Sequence changes in a minibinder against a Methylobacterium Rap1a immunity protein

Target, a Rap1a immunity protein domain-containing protein from Methylobacterium: MTPKLYLLACSVAVLTAVPAHGQSGNVGGFGWTKCTEFDAFVGVPQGRTAILGWAMGFMSGVNVVTTARDRSFRDLSGLNADLVIGSIRAFCDAHPDASVVSAVEALQITRPVRPFIQ

Starting binder, 69 residues: SLEDAKIAEKAKKEAEKQLEKKINELIDKLKNDKDISPDEITNQLEQIFAYYGMIDYLQLMYEKFKSEL

Co-folded model of the target and the binder:
Amino acid sequence: MTPKLYLLACSVAVLTAVPAHGQSGNVGGFGWTKCTEFDAFVGVPQGRTAILGWAMGFMSGVNVVTTARDRSFRDLSGLNADLVIGSIRAFCDAHPDASVVSAVEALQITRPVRPFIQ
Amino acid sequence: SLEDAKIAEKAKKEAEKQLEKKINELIDKLKNDKDISPDEITNQLEQIFAYYGMIDYLQLMYEKFKSEL
Repeated sequence: MTPKLYLLACSVAVLTAVPAHGQSGNVGGFGWTKCTEFDAFVGVPQGRTAILGWAMGFMSGVNVVTTARDRSFRDLSGLNADLVIGSIRAFCDAHPDASVVSAVEALQITRPVRPFIQ
Repeated sequence: SLEDAKIAEKAKKEAEKQLEKKINELIDKLKNDKDISPDEITNQLEQIFAYYGMIDYLQLMYEKFKSEL
């Protein structure tokens, strides 16, 4: 793939992922990907990148709220792409009627709780 | 709770601001840096998707709070 073609594909992906200003759920709704569609979605590099980024961001969002509220967070430092994708796949295999967001919520709660130290 | 909704709203506004900044930075790099690597582009897209994930959680938190009133 030439650099120009890759840059064009990435530009299209960025444009399609940017919602109307002030709206986030429609375009950034990768977590609402159904479990039955998960393997197809991550079967291409762009889908895998989107789900991985989305999942880590979602779990980080939980941590933002819990840190502000309770000064604690779920430690994500042990996660890598294979672990995140594998965890989602395992959840989806067990819960085919669910969506990726449920799998990511299940992953979040497996992580150790740590106190936030400034 | 009401405190959770206020935290989520503030964090969501900040995340949206950072998302817009990140998107504009990537667009500028694509226009101006002919030698930018595919790995760098992928890394920047991953970060952009992370902001979408964070915003989606913060919006869900806000909607959950409102539905409980």

The site was a mostly nonpolar, glycine-rich surface formed by the target's helix from T49 to R69 and its loop around G28, F30 and W32. The binder's second helix lay along it, while the first reached the target's V65, A68 and R69 and its N-terminal segment. All structures and outcomes here were inferred from computed models, and none was measured.

1. The first mutant carried Y57F and was predicted to bind far more loosely than the starting design. The binder's Y57, in the second helix, rested on the target's F58, G61, V62 and V65. Phenylalanine kept these neighbours, but the pose shifted, and the binder's A50 gained a backbone hydrogen bond to the target's G53. The hydroxyl evidently mattered, though the contacts did not show why.

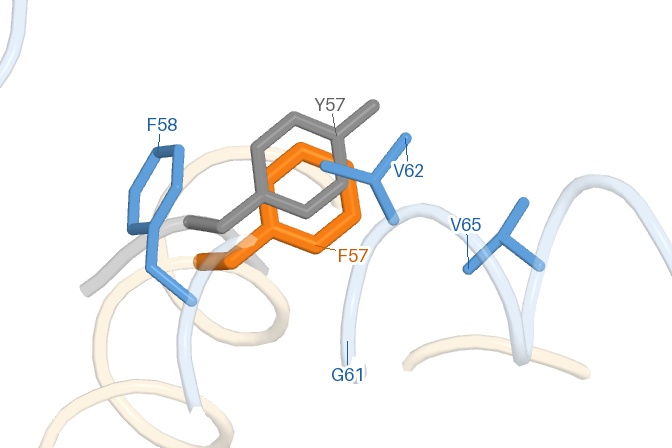
Y57F beside the target's F58, G61, V62 and V65, with the old side chain gray, the new one orange and target residues blue. Throughout, dashed lines are the polar contacts of just the one model drawn; the discussion ignores those that don't recur across predictions.

2. With E46D in place, the binder appeared in the model to underperform the current lead, still the starting design. Glutamate at this second-helix position lay against the target's T49 and L52, whereas aspartate only grazed the target's T49 and G53. The charge was unchanged, so the shorter reach was the likely cause. New contacts with the target's K4 and S11 did not compensate.

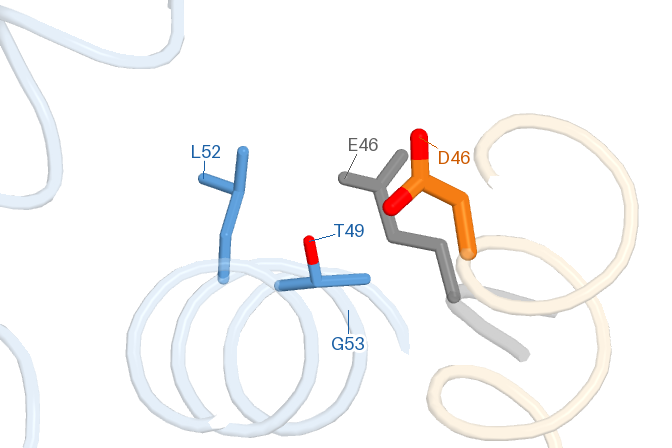
E46D with the target's T49, L52 and G53.

3. F49D, when placed in the current lead, shifted predicted binding unfavorably. The binder's F49 ring covered the target's F30, T49, A50 and G53. Aspartate lost the target's T49, which the binder's T42 picked up. A small charged group was probably a poor substitute for a ring on this largely nonpolar patch.

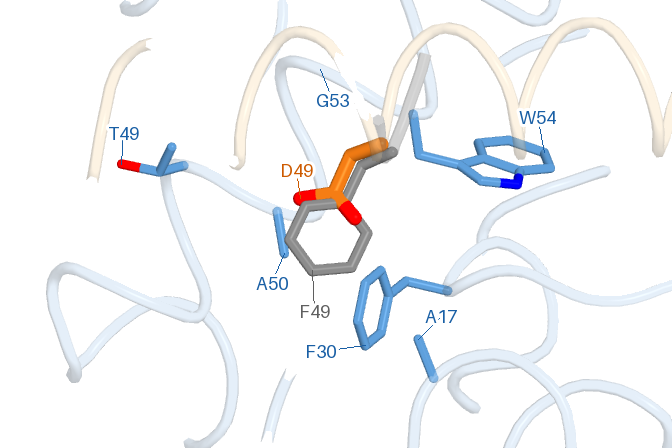
F49D with the target's F30, T49, A50 and G53.

4. Following I55A, the target was expected to be bound far worse than by the current lead. The binder's I55, in the second helix, only brushed the target's S24, yet the mutant could not be placed reliably on the target. So light a contact did not explain the loss. Isoleucine may have supported the binder's own packing.

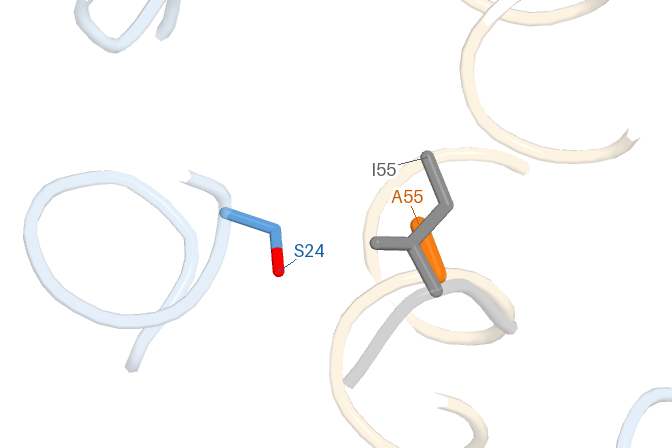
I55A, overlaid on the earlier pose, near the target's S24.

5. The prediction for D56L was strongly affinity-reducing. The binder's D56 sat against the target's W32 and W54 and made a hydrogen bond to that W54. With leucine, no dependable complex emerged. Although leucine is similar in size and often suits tryptophan neighbours, its side chain cannot form hydrogen bonds, which suggested that this spot needed a polar partner.

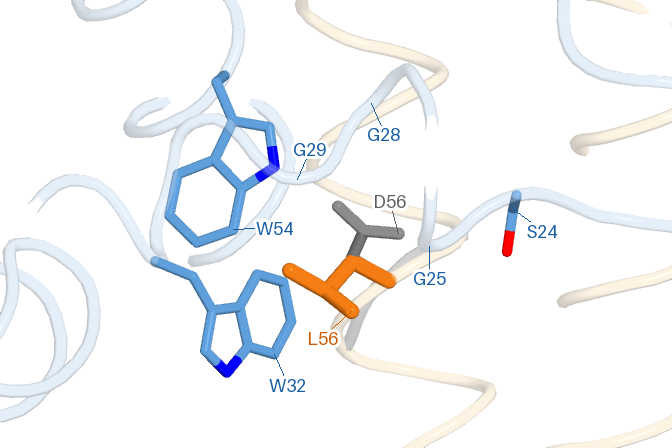
D56L, overlaid on the earlier pose, with the target's G29, W32 and W54.

6. For the L26I/G53Q mutant, predicted affinity fell sharply relative to the current lead. The binder's L26, in the first helix, had no consistent target contact, while its G53, in the second, lightly touched the target's W54, G57 and F58. The mutant's placement was uncertain. Glutamine may have crowded a close approach, but the two swaps could not be separated.

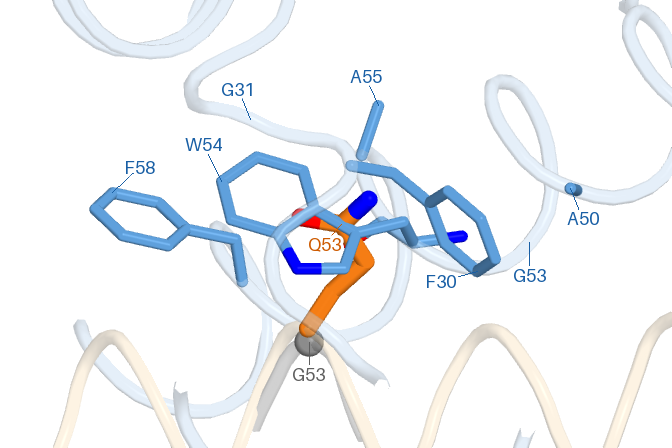
G53Q, overlaid on the earlier pose, with the target's G53, W54 and F58.

7. The next mutant, I55H/M61W, was modelled as a far looser binder than the current lead. The binder's I55 skimmed the target's S24, and its M61, further along the helix, skimmed the target's V65 and R69. With aromatic rings at both positions, the model found no convincing arrangement. Either could have been responsible, although position 55 had already proved sensitive alone.

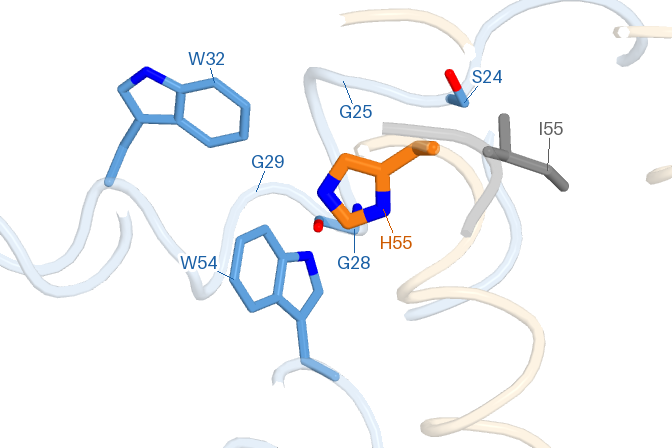
I55H, overlaid on the earlier pose, with the target's S24, G28 and W32.

8. With E46V/I55V in place, the binder was predicted to fall far short of the current lead. The swaps shortened the side chains that met the target's T49 and L52 and, faintly, its S24, and no reliable pose remained. Lost reach and valine's modest helix propensity were both plausible causes, but neither swap was tested alone.

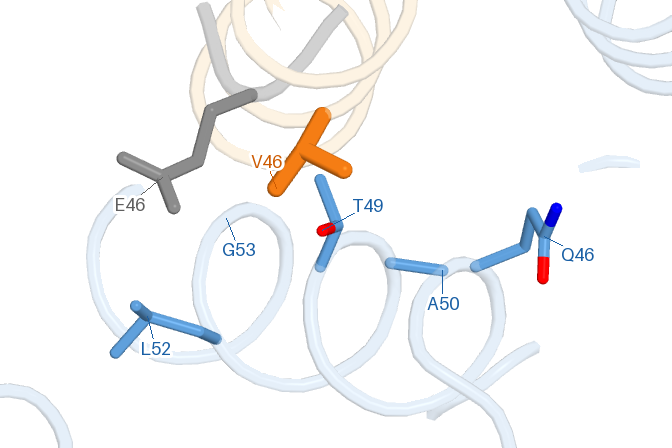
E46V, overlaid on the earlier pose, with the target's T49 and L52.

9. G53D, introduced into the current lead, shifted computed binding very unfavorably. The binder's glycine had lain just within reach of the target's W54, G57 and F58, and aspartate left the complex without a trustworthy pose. Together with mutant 6, this suggested little room for a polar side chain here, although glycine's backbone flexibility may also have mattered.

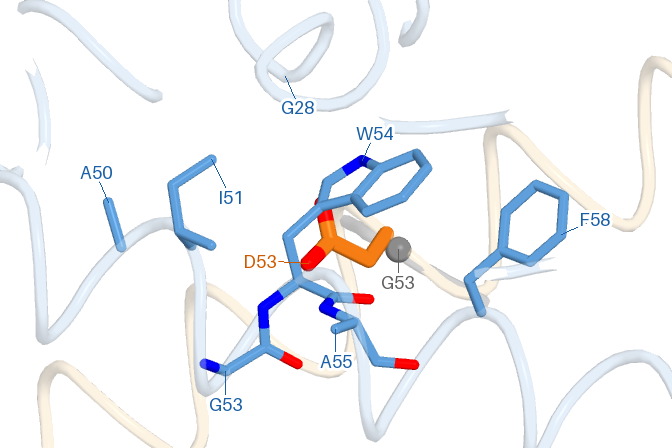
G53D, overlaid on the earlier pose, with the target's G53, W54 and F58.

10. Following F49Y, the target was predicted to be bound better than by the current lead. Tyrosine kept the ring's contacts with the target's F30, T49, A50 and G53 and also reached its V14. Elsewhere, the binder's D4, K34 and P38 gained contacts with the target's V65, K4 and L7, respectively. Extending the ring, where aspartate had removed it, apparently covered the patch more fully. This mutant became the current lead.

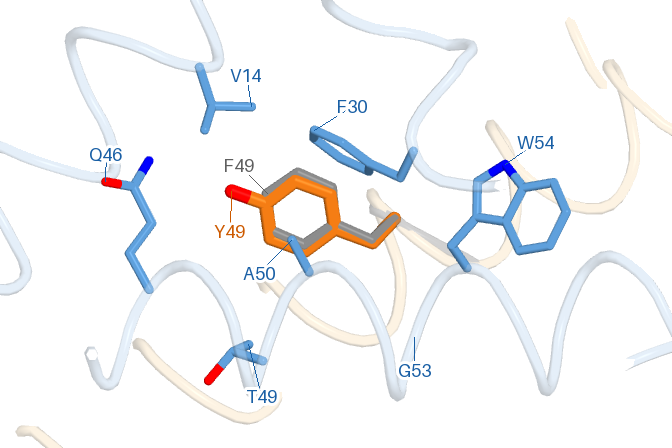
F49Y with the target's V14, F30, T49, A50 and G53.

11. The prediction for K34S/I41L was roughly affinity-neutral. At position 34, in the binder's connecting loop, serine kept lysine's backbone hydrogen bond to the target's K4. At position 41, in the second helix, leucine lay on the target's L7 as isoleucine had. These preserved interactions probably explained the tie, despite lost contacts with the target's G28, V65 and R69. Neither swap was kept.

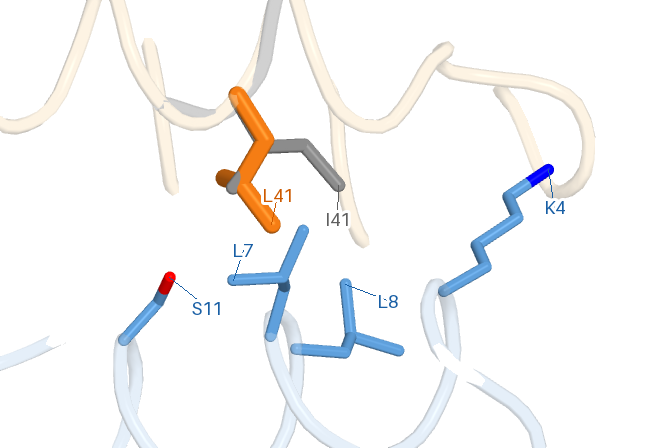
I41L with the target's K4, L7, L8 and S11.

12. For the A50G mutant, computed affinity stayed about level. The binder's A50 made only glancing contact with the target's G53, W54 and G57, while glycine formed a backbone-to-backbone hydrogen bond with that G53. Any benefit may have been offset by glycine's cost in a helix, or by the contacts that the binder's D4 and I7 lost around the target's V65 and R69. Alanine was retained.

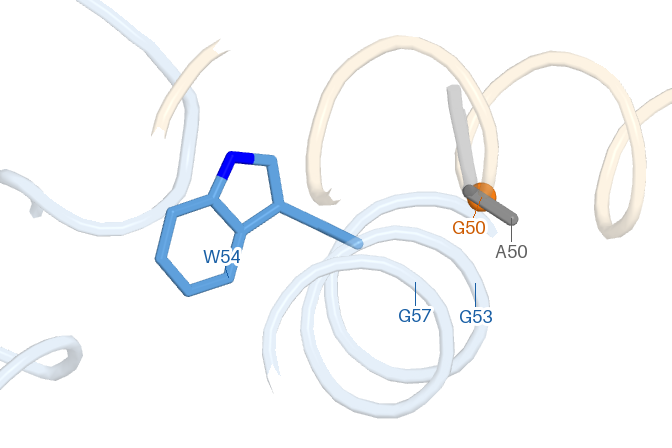
A50G with the target's G53, W54 and G57.

13. The mutant with P38W was predicted to bind more loosely than the current lead. The binder's P38, at the start of the second helix, touched the target's P3 and L7. Tryptophan met the target's K4 and L8 instead, and the binder's I7 lost the target's R69. The larger ring exchanged one set of partners for another, perhaps also giving up proline's usefulness in starting a helix.

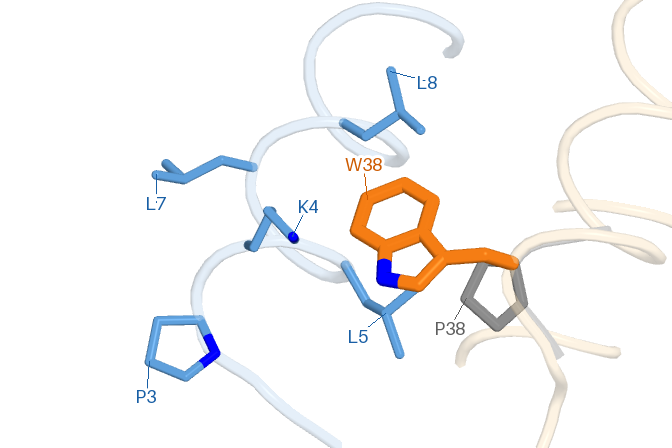
P38W with the target's P3, K4, L7 and L8.

14. With K34E in place, the modelled binder appeared to match the current lead. The backbone hydrogen bond to the target's K4 persisted, while the same contacts lapsed as in mutant 11. Reversing the charge near a target lysine brought no salt bridge. As with serine, side-chain identity seemed to matter little in this loop position, and the swap was not kept.

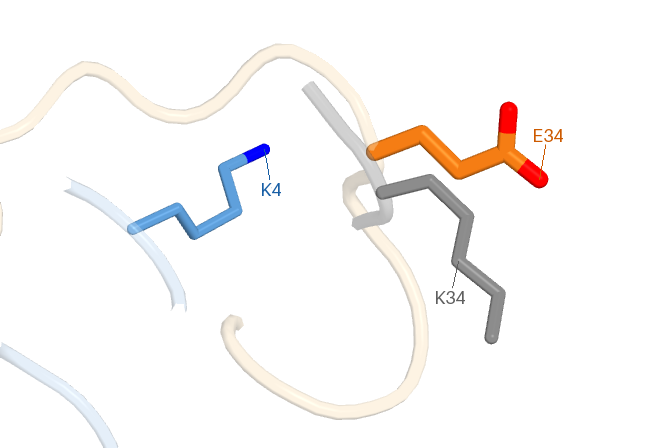
K34E with the target's K4.

15. Y52M, when placed in the current lead, shifted predicted binding favorably. The binder's Y52, in the second helix, had rested on the target's V18, V27 and G28. Methionine lay against the target's F30 in a shifted pose, and first-helix contacts with the target's L8, L15 and V65 were lost. A flexible nonpolar chain may have let the binder settle better, though the contacts alone did not account for the gain. This mutant, which also carried F49Y, became the current lead.

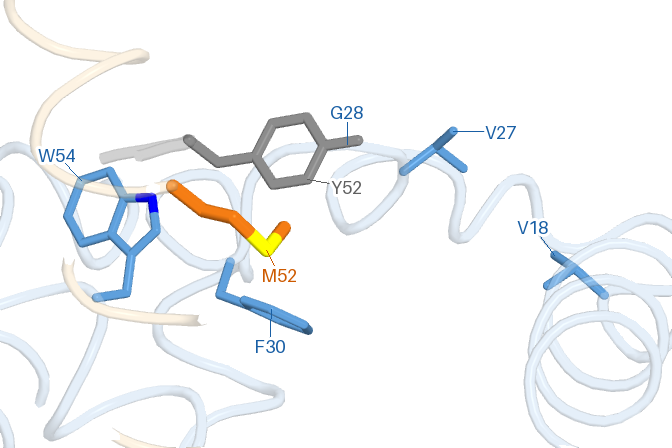
Y52M with the target's V18, V27, G28 and F30.

16. Following L58E, the target was expected to be bound far worse than by the current lead. The binder's L58 was only marginally in contact with the target's G61 and V65, but glutamate yielded no credible docking. A charge may have been costly beside that nonpolar surface, or may have disturbed packing within the binder.

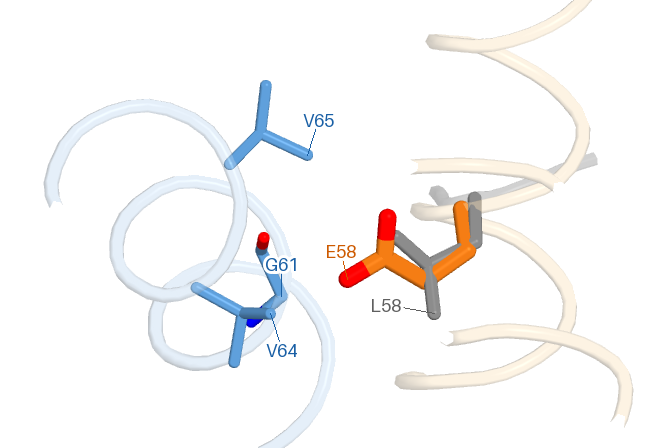
L58E, overlaid on the earlier pose, with the target's G61, V64 and V65.

17. The prediction for A11L/M52Q was strongly affinity-reducing. In the first helix, leucine turned alanine's faint contact with the target's V64 into firm packing. At position 52, glutamine gave up methionine's hold on the target's F30 and only grazed its V18 and W54, and the pose moved. Losing the nonpolar contact was a plausible cause, but added bulk at position 11 could also have displaced the binder.

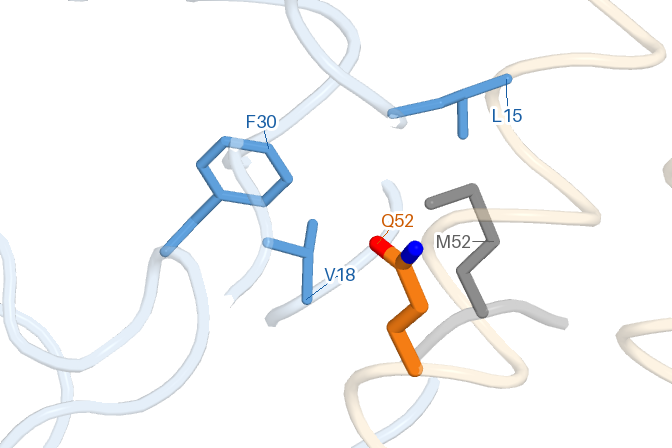
M52Q with the target's L15, V18 and F30.

18. For the I7M/L60M mutant, predicted affinity rose relative to the current lead. The binder's M7, in the first helix, kept isoleucine's contacts with the target's V65, A68 and R69, and its M60, in the second, kept leucine's with the target's W32 and F58. The binder's M61 and F65 newly engaged the target's V65 and R69, respectively. Unbranched side chains may have allowed a closer fit, but neither swap could be credited alone. Both were kept.

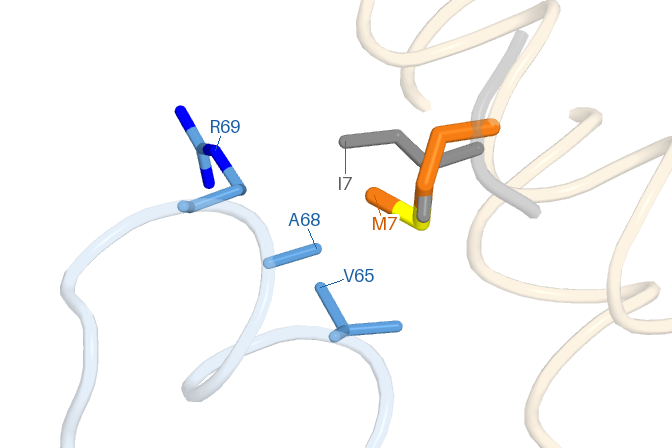
I7M, with the old binder overlaid on the new pose, beside the target's V65, A68 and R69.

The best design overall, I7M/F49Y/Y52M/L60M, was predicted to bind far better than the starting binder, with a confidently modelled interface.

Final binder: SLEDAKMAEKAKKEAEKQLEKKINELIDKLKNDKDISPDEITNQLEQIYAYMGMIDYLQMMYEKFKSEL

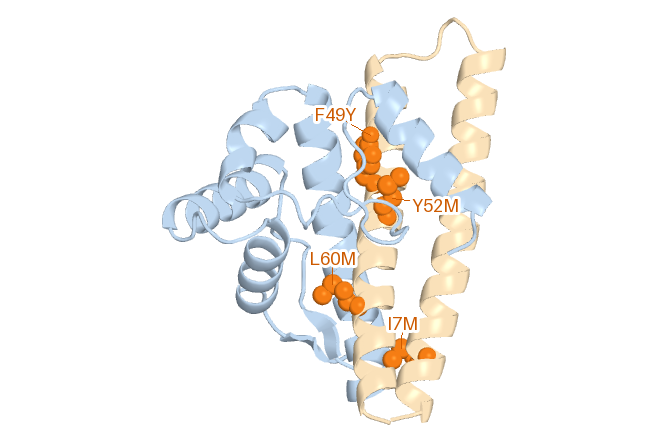
The whole final complex, with the target pale blue, the binder pale orange and the changed side chains as orange spheres.

The predictions favored a binder whose second helix covered the target's glycine-rich surface with aromatic and flexible nonpolar side chains. Tyrosine was preferred at binder position 49, where it finally lay over the target's F30, T49, A50 and G53 and hydrogen-bonded to its T16, and at 57, over the target's F58, G61, V62 and V65. Methionine suited position 52, which ended against the target's A9, V27 and G28. It was also favored as a pair at 7 and 60, facing the target's V65 to R69 stretch and its W32 and F58, respectively.

Among polar residues, the models favored keeping the binder's D56, hydrogen-bonded to the target's W54 and G29 backbone, and the reach of its E46 toward the target's T49. Salt bridges from the binder's D4 and E20 to the target's R69 and K4, respectively, were present but untested. The predictions argued against acidic residues at binder positions 49, 53 and 58, leucine at 56, tryptophan at 38 and removing the hydroxyl at 57. They also favored leaving the binder's G53, I55 and L58 alone, since lightly contacting residues were not necessarily free to change.